Interviewer: The target is an F420-dependent LLM class oxidoreductase of the TIGR03564 family, from Actinomycetes, possibly just one domain of it. The binder is a 64-residue minibinder.

Target sequence: MILSADMKSGVFVTTHGLALDAVIQQVRAAAQAGVSAAWLPQVFGDDALTTLAVTGREVADIKLGTAIVPTYPRHPLMLAGQALTAQGATGGRLTLTVGPSHRAIIEGAYGYSYDRPVRHVREYLAALAPLLRGESVEYRGETLTAVGAVNVPGATPPSLMLAALGPAMLRLAGELTDGTVTLFTGPRTVANHVVPTITRAADKAGRPAPRIVVGLAVCVSDDVPARRELLGSIYTAVGTGGEPSYRAMLDREGVATAVDVAIIGDEKTVEHKLRQYADAGANEFMATLFGTDDENARTLELIASFG

Starting binder: MDEETRRFLERLIRIARRAGDHPLEEFFEDLLKRSERFGDSRDEEERRALLIFIEILPFFFFDD

The two are predicted to dock like this:
Amino acid sequence: MILSADMKSGVFVTTHGLALDAVIQQVRAAAQAGVSAAWLPQVFGDDALTTLAVTGREVADIKLGTAIVPTYPRHPLMLAGQALTAQGATGGRLTLTVGPSHRAIIEGAYGYSYDRPVRHVREYLAALAPLLRGESVEYRGETLTAVGAVNVPGATPPSLMLAALGPAMLRLAGELTDGTVTLFTGPRTVANHVVPTITRAADKAGRPAPRIVVGLAVCVSDDVPARRELLGSIYTAVGTGGEPSYRAMLDREGVATAVDVAIIGDEKTVEHKLRQYADAGANEFMATLFGTDDENARTLELIASFG
Amino acid sequence: MDEETRRFLERLIRIARRAGDHPLEEFFEDLLKRSERFGDSRDEEERRALLIFIEILPFFFFDD
């Protein structure tokens, strides 16, 4: 009953090597097309929350989110202040999605121990969530201490989500946040793994039904074999190295590679495959566009039709 | 492949190597090798798809 057949559209914004104006223009184009949300990554480039604050002042009528901000490099007191500032700047349109990132990046670039990521994320969220509500905290855990409050006048609490694929992270997402963002996840895995795990955890915690956002590679194309080959040059390696959570999602779906969970075809095919995710229980999707300029324009128009 | 993209992949390789994550190191080395082979204009679509994947992959990954 409460699982909607209507699913909201989103785009993943590419930022690598782009000036700020070009990043903002992607969001403006998505808003003009009628897409509901734009999602920015945080890697080794522009700060996602700073960029979203600027973007929110310049572009109206689209929700704005992170996919994702890593937890280890940024203390919850700092992140709460940054997120509440961006929430104010966007006029209440921000979703803050966090996640533990990759061991190789956290240890190799930042020098933090990637020990006990589930406990780290639990403690991080236990401190972060009340800070985002403007509450005072005195949290003293095994992996972090957060004592204080963050006051950003005029900012309402943003939605808080956790990038989650495995059972432990999905349980945390349901217990402590408003929902999850997934990658490399097919519709059977949404229905049989993601939805039941996160929903049960939310129910046990007395929380509302979670948002489920599926990240998907999407391309409207008349040359499906060429697009599958293009994506396959990259996606066939997903889950073959230090990515056991990605491998597990592909195994749950019963597919060999991440290409098999990408959505490629004409408009009718792409629409049909996206609706399979809605039927499986996803509320939103975050489309990564990977075609030619003409193919991306067709894709944007189609996904915008979902609202 | 532009120089900024090459430097980014080389950074990811070094980060994975420093962390002792040899499967991830090999993954990034393979991405670099493939992107270098596609330096002419007809391979620009693959290079663009590679850059998008590089942005997605680092944001979310863990041992469960």

What does the site look like?

Designer: It is built largely from loops, with several helices and strands alongside. All structures and outcomes here come from prediction, not from lab measurement. The starting binder has no reliably predicted position on the target. Each candidate is compared with the parent, the best design so far.

Interviewer: Is L50V/F59N/F60W predicted to be beneficial, detrimental or neutral?

Designer: About neutral. These swaps, in the binder's third helix and the tail after it, leave its placement uncertain, so there are no contacts to interpret. The starting design remains the parent.

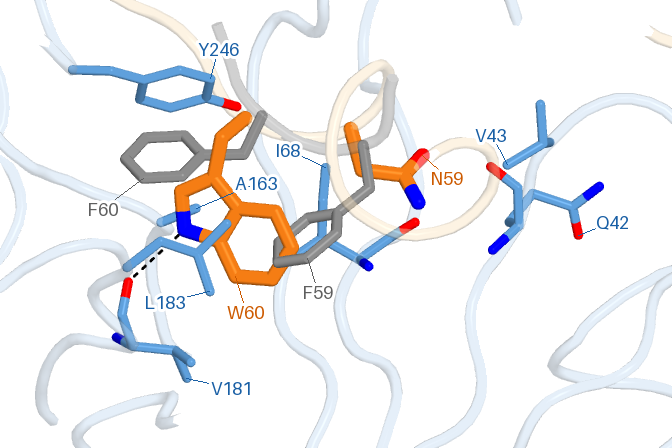
Binder swaps F60W and F59N near target V43, I68, L183 and Y246, with old side chains gray, new ones orange and target residues blue. Throughout, dashed lines are the polar contacts of just the one model drawn; the discussion ignores those that don't recur across predictions.

Interviewer: Does F60M/F62N sacrifice binding strength?

Designer: No, predicted strength improves, and both swaps are kept. The binder now has a defined position. In its tail, M60 lies against target V238, E243 and Y246, while N62 touches P244 and hydrogen-bonds to S245. A flexible chain and a small amide may suit this partly polar patch better than two rings, though their effects can't be separated.

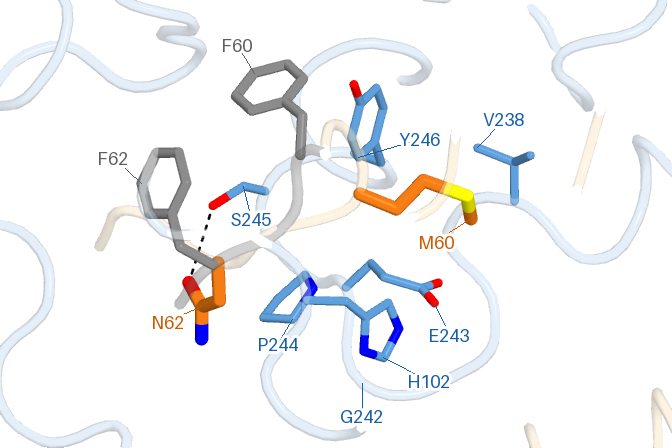
Binder swaps F62N and F60M beside target V238, E243, P244, S245 and Y246.

Interviewer: How should L51Q/D63V rank against the parent?

Designer: Below it, as the prediction loses its settled placement. In the parent, L51 on the third helix rests against target H16. The tail's D63 hydrogen-bonds to S245 and the backbone of L165 and G166, which valine's side chain cannot do. Either change could be responsible, and neither stays.

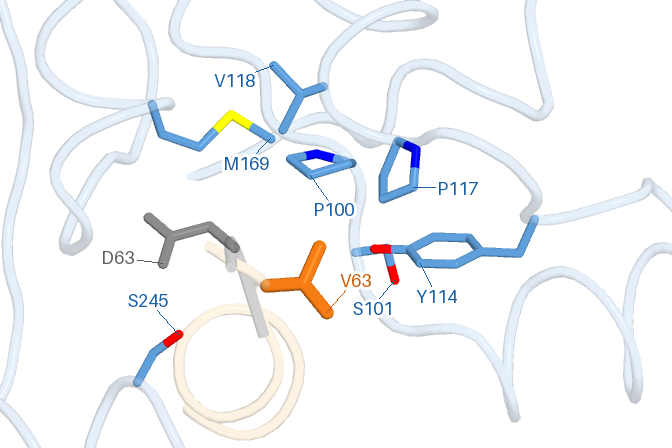
Binder swap D63V near target Y114, P117, M169 and S245.

Interviewer: Would you expect I56Q to destabilise the complex?

Designer: No, the complex is likely much more stable, and this becomes the parent. On the third helix, I56 touches target F12, L183 and F184. Glutamine keeps the first two and adds a hydrogen bond to T288, while binder F53 takes up F184. Some contacts elsewhere go, but supplying a partner for that threonine plausibly outweighs them.

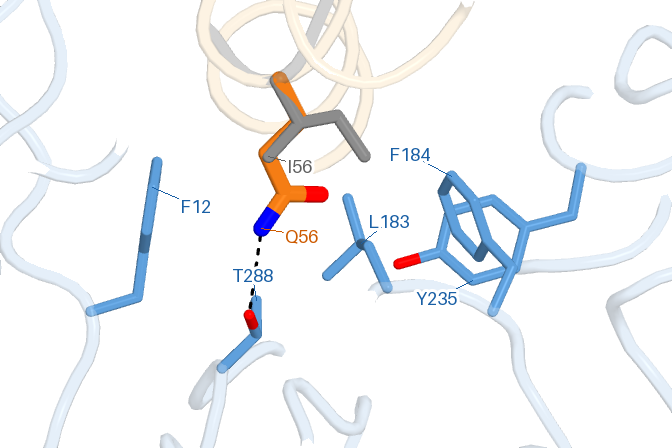
Binder swap I56Q among target F12, L183, F184 and T288.

Interviewer: Which label fits R11M/F61L?

Designer: Beneficial, by prediction, so both carry forward. R11 on the first helix has no consistent partner, whereas methionine offers a nonpolar surface to target F44. In the tail, L61 retains phenylalanine's contacts with P100, A163 and L165, giving up A164. Binder N62 also gains a backbone hydrogen bond to target Y114. Neither swap can claim the gain alone.

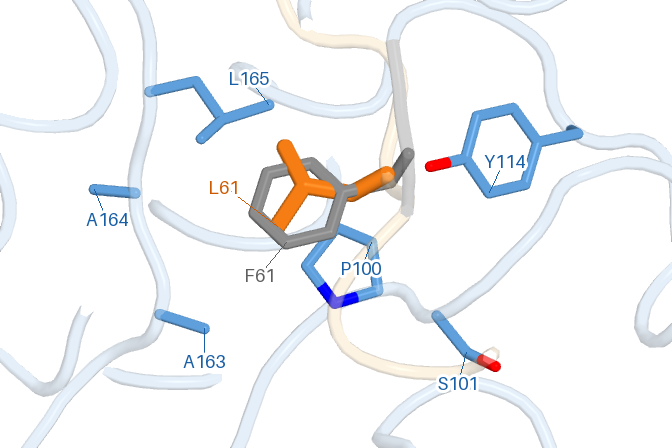
Binder swap F61L beside target P100, A163, A164 and L165.

Interviewer: Does L51I/D64H cost binding strength?

Designer: Yes, predicted strength falls, and the parent stands. Isoleucine still meets target H16, as leucine does. At the binder's last residue, a backbone hydrogen bond to S245 gives way to contact with P244. Binder F53 also loses target F184, so the disturbance reaches beyond the swapped positions.

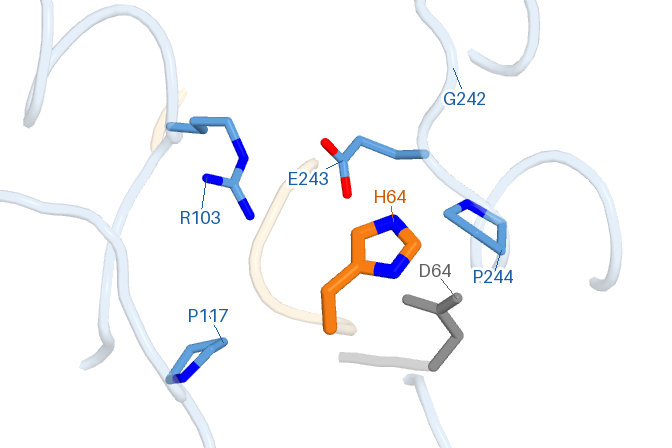
Binder swap D64H near target R103, P117 and P244, with the old binder laid onto the new pose.

Interviewer: Where does D63P/D64H rank?

Designer: Far below the parent in the predictions, so it is dropped. P63 merely touches target S245, losing aspartate's hydrogen bonds there and to L165 and G166. H64 sits by P117, without its predecessor's bond to S245. Proline has neither a carboxylate nor a backbone NH, so it probably cannot anchor the tail.

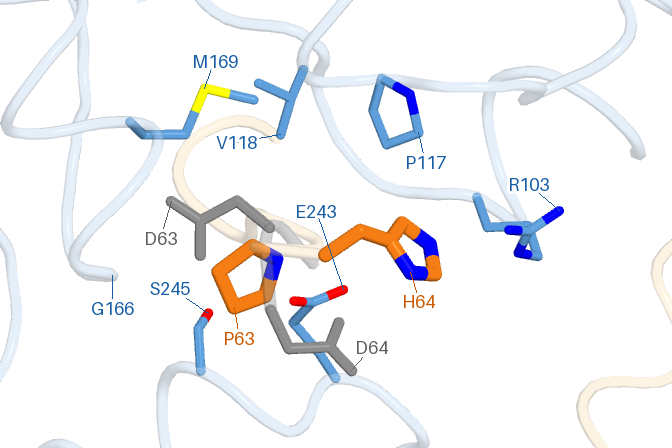
Binder swaps D63P and D64H near target P117, G166, M169 and S245.

Interviewer: Would D64H alone destabilise the complex?

Designer: Yes, that is likely, and D64 stays. Histidine only grazes the target around G166 and S245, and the backbone hydrogen bond goes again. That bond needs no particular side chain, so aspartate may help by positioning the tail. The comparison also suggests that D63P adds harm of its own in the previous candidate.

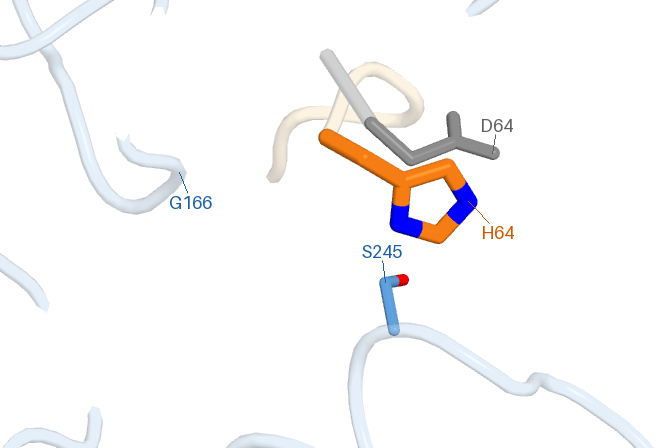
Binder swap D64H beside target G166 and S245.

Interviewer: Beneficial, detrimental or neutral for L24V/F38L?

Designer: Strongly detrimental in the model, and both are discarded. On the second helix, L24 only skims the target and F38 has no lasting contact. V24 now meets target A104 and G242, and L38 meets S233 and I234, but binder F27 loses I234 and E45 loses L230. The larger originals may support the binder's own fold, though the contacts don't establish that.

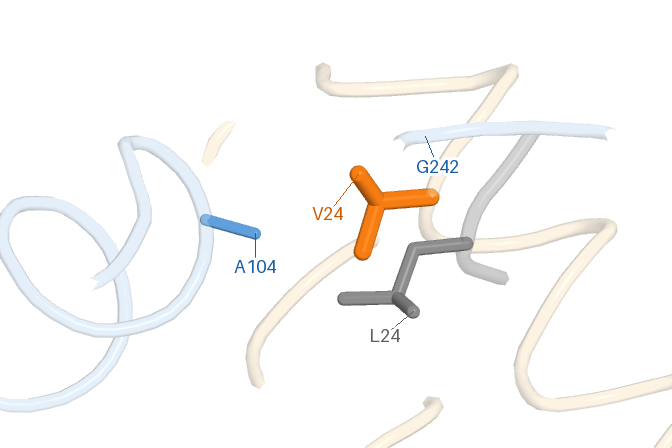
Binder swap L24V near target A104 and G242, with the old binder laid onto the new pose.

Interviewer: Is binding strength given up with E55I?

Designer: Yes, it is predicted to drop, so E55 stays. From the third helix, this glutamate hydrogen-bonds to target T15 and the backbone of T15 and H16, and touches F12, T14 and P41. Isoleucine holds no stable contact, the binder shifts, and its E45 loses a salt bridge to target R227. This loop appears to need a hydrogen-bond acceptor.

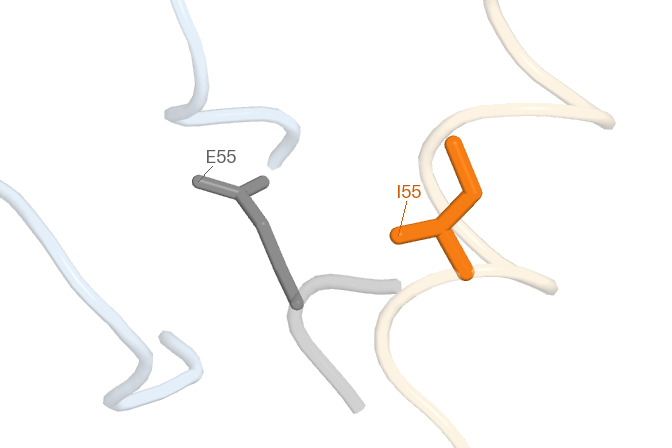
Binder swap E55I, with the old binder laid onto the new pose and no target residue close enough to draw.

Interviewer: How does L61N compare with the parent?

Designer: It is predicted to rank lower and isn't kept. Asparagine retains target P100 and gains a backbone hydrogen bond to S245, but loses A163 and L165, while binder N62 loses its own bond to S245. This nonpolar spot seems to prefer leucine's hydrocarbon to an amide of similar size.

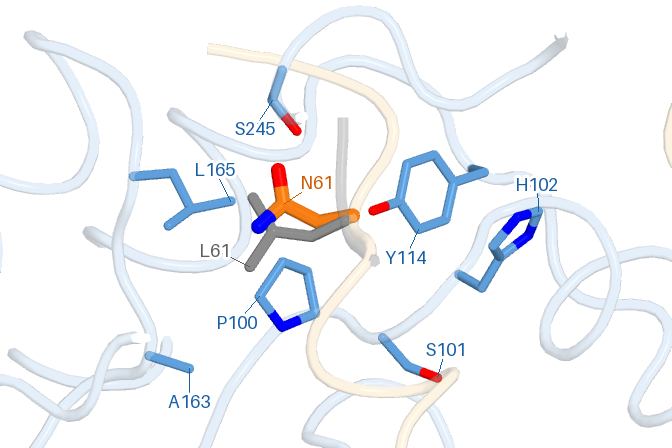
Binder swap L61N near target P100, A163, L165 and S245.

Interviewer: Would you expect L12A to make the complex less stable?

Designer: Yes, likely much less stable, so leucine remains. L12 on the first helix leans on target F44, and alanine appears too short to reach. Binder L57 and P58 also lose target I105 and S101, suggesting that this leucine helps seat the whole binder.

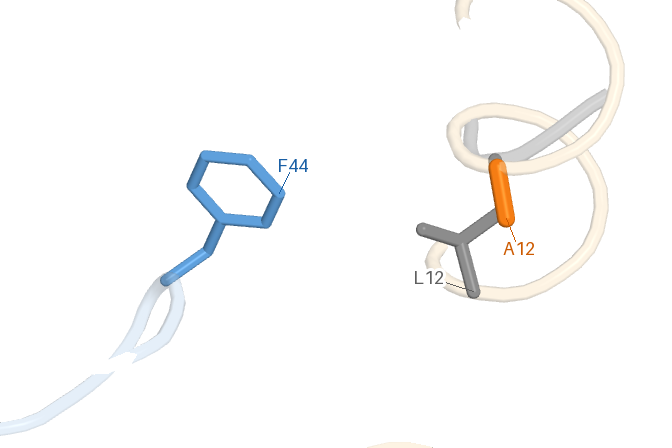
Binder swap L12A beside target F44.

Interviewer: What label would you give F27Y/L31Q/E46G?

Designer: Predicted beneficial, and all three pass into the parent. On the second helix, Y27 keeps the ring contacts with target I234 and A237 and adds a hydrogen bond to I234's backbone. Q31 bonds to the backbone of S233, which leucine only brushes. On the third helix, G46 largely gives up glutamate's contact with L230, while L50 gains I234. The new bonds are a plausible explanation, but no swap is tested singly.

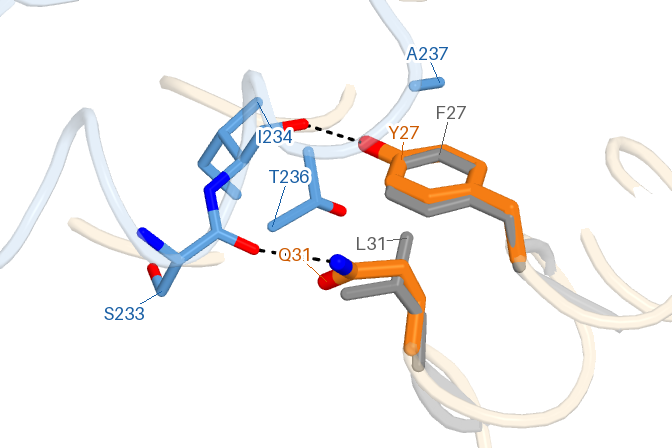
Binder swaps F27Y and L31Q beside target S233, I234 and A237.

Interviewer: Does L24V/R34F sacrifice strength?

Designer: Yes, a great deal of predicted strength, so neither is kept. R34 on the second helix hydrogen-bonds to the backbone of target S233, whereas phenylalanine only lies against that residue. V24 meets H102 more firmly than leucine does, but binder Y27 loses its packing with I234. L24V appears in both this and an earlier steep decline, which makes it suspect without proving blame.

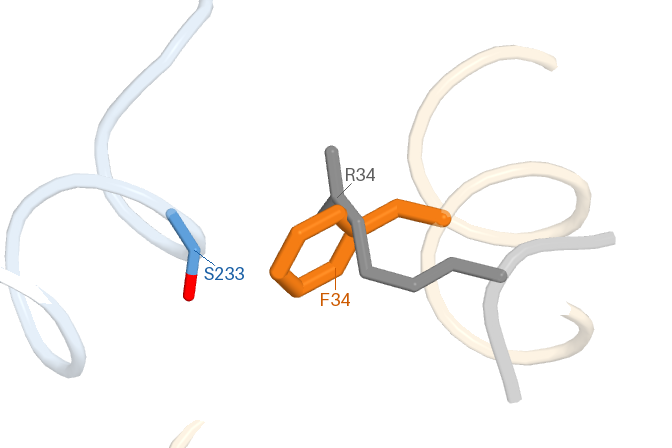
Binder swap R34F beside target S233.

Interviewer: How should L50I/P58V be ranked?

Designer: Far below the parent, the model says, and it is set aside. Both sit on the third helix, where I50 keeps leucine's contact with target I234. P58 nestles among V43, I68 and S101; valine leaves the first two, touches I105 and bonds to S101 through its backbone. Binder F8 and L12 both lose target F44. Proline's compact ring may fit better, though I50 could contribute.

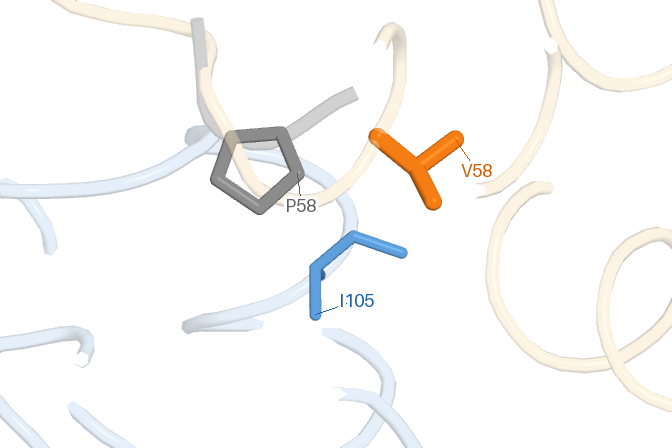
Binder swap P58V near target I105, with the old binder laid onto the new pose.

Interviewer: Would E55I/P58V destabilise the complex?

Designer: Yes, it likely would, and the parent is unchanged. I55 touches target H16, P41 and V43 but makes none of glutamate's hydrogen bonds. V58 again trades proline's niche for I105. The binder shifts, and its F53 loses target F184 and A237. Nonpolar contact apparently doesn't replace the polar anchor.

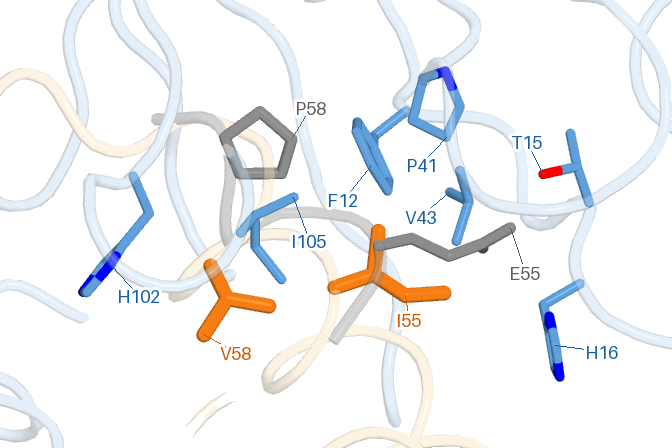
Binder swaps E55I and P58V near target H16, P41, V43 and I105.

Interviewer: Which design comes out best overall?

Designer: The one carrying R11M/F27Y/L31Q/E46G/I56Q/F60M/F61L/F62N. It is predicted to bind far better than the start, with a confidently modelled interface.

Final binder: MDEETRRFLEMLIRIARRAGDHPLEEYFEDQLKRSERFGDSRDEEGRRALLIFIEQLPFMLNDD

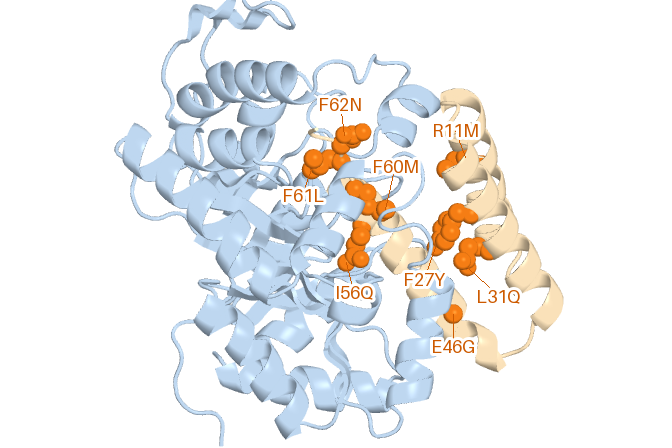
The whole final complex, with the target pale blue, the binder pale orange and side chains that differ from the start as orange spheres.

Interviewer: What does this target want from a binder?

Designer: The predictions favor nonpolar packing held in register by well-placed hydrogen bonds. Single swaps give the clearest evidence: glutamate at binder position 55 for target T15 and H16, glutamine at 56 for T288, a substantial hydrophobe at 12 for F44, leucine over asparagine at 61 for A163 and L165, and aspartate over histidine at 64.

Combined swaps add support for aspartate at 63 against the target's L165–G166 backbone, proline at 58, methionines at 11 and 60, asparagine at 62, and hydrogen-bond donors at 27, 31 and 34 facing the backbone of target S233 and I234. Binder F53 and F59 make broad nonpolar contacts, and E45 and R48 pair with target R227 and D293, though none of these is tested alone.

The predictions argue against replacing the polar anchors with hydrophobes, trimming L12 to alanine or making position 61 polar, and they call for caution in shrinking L24 and F38. A new contact is worth little if the rest of the binder is displaced in making it.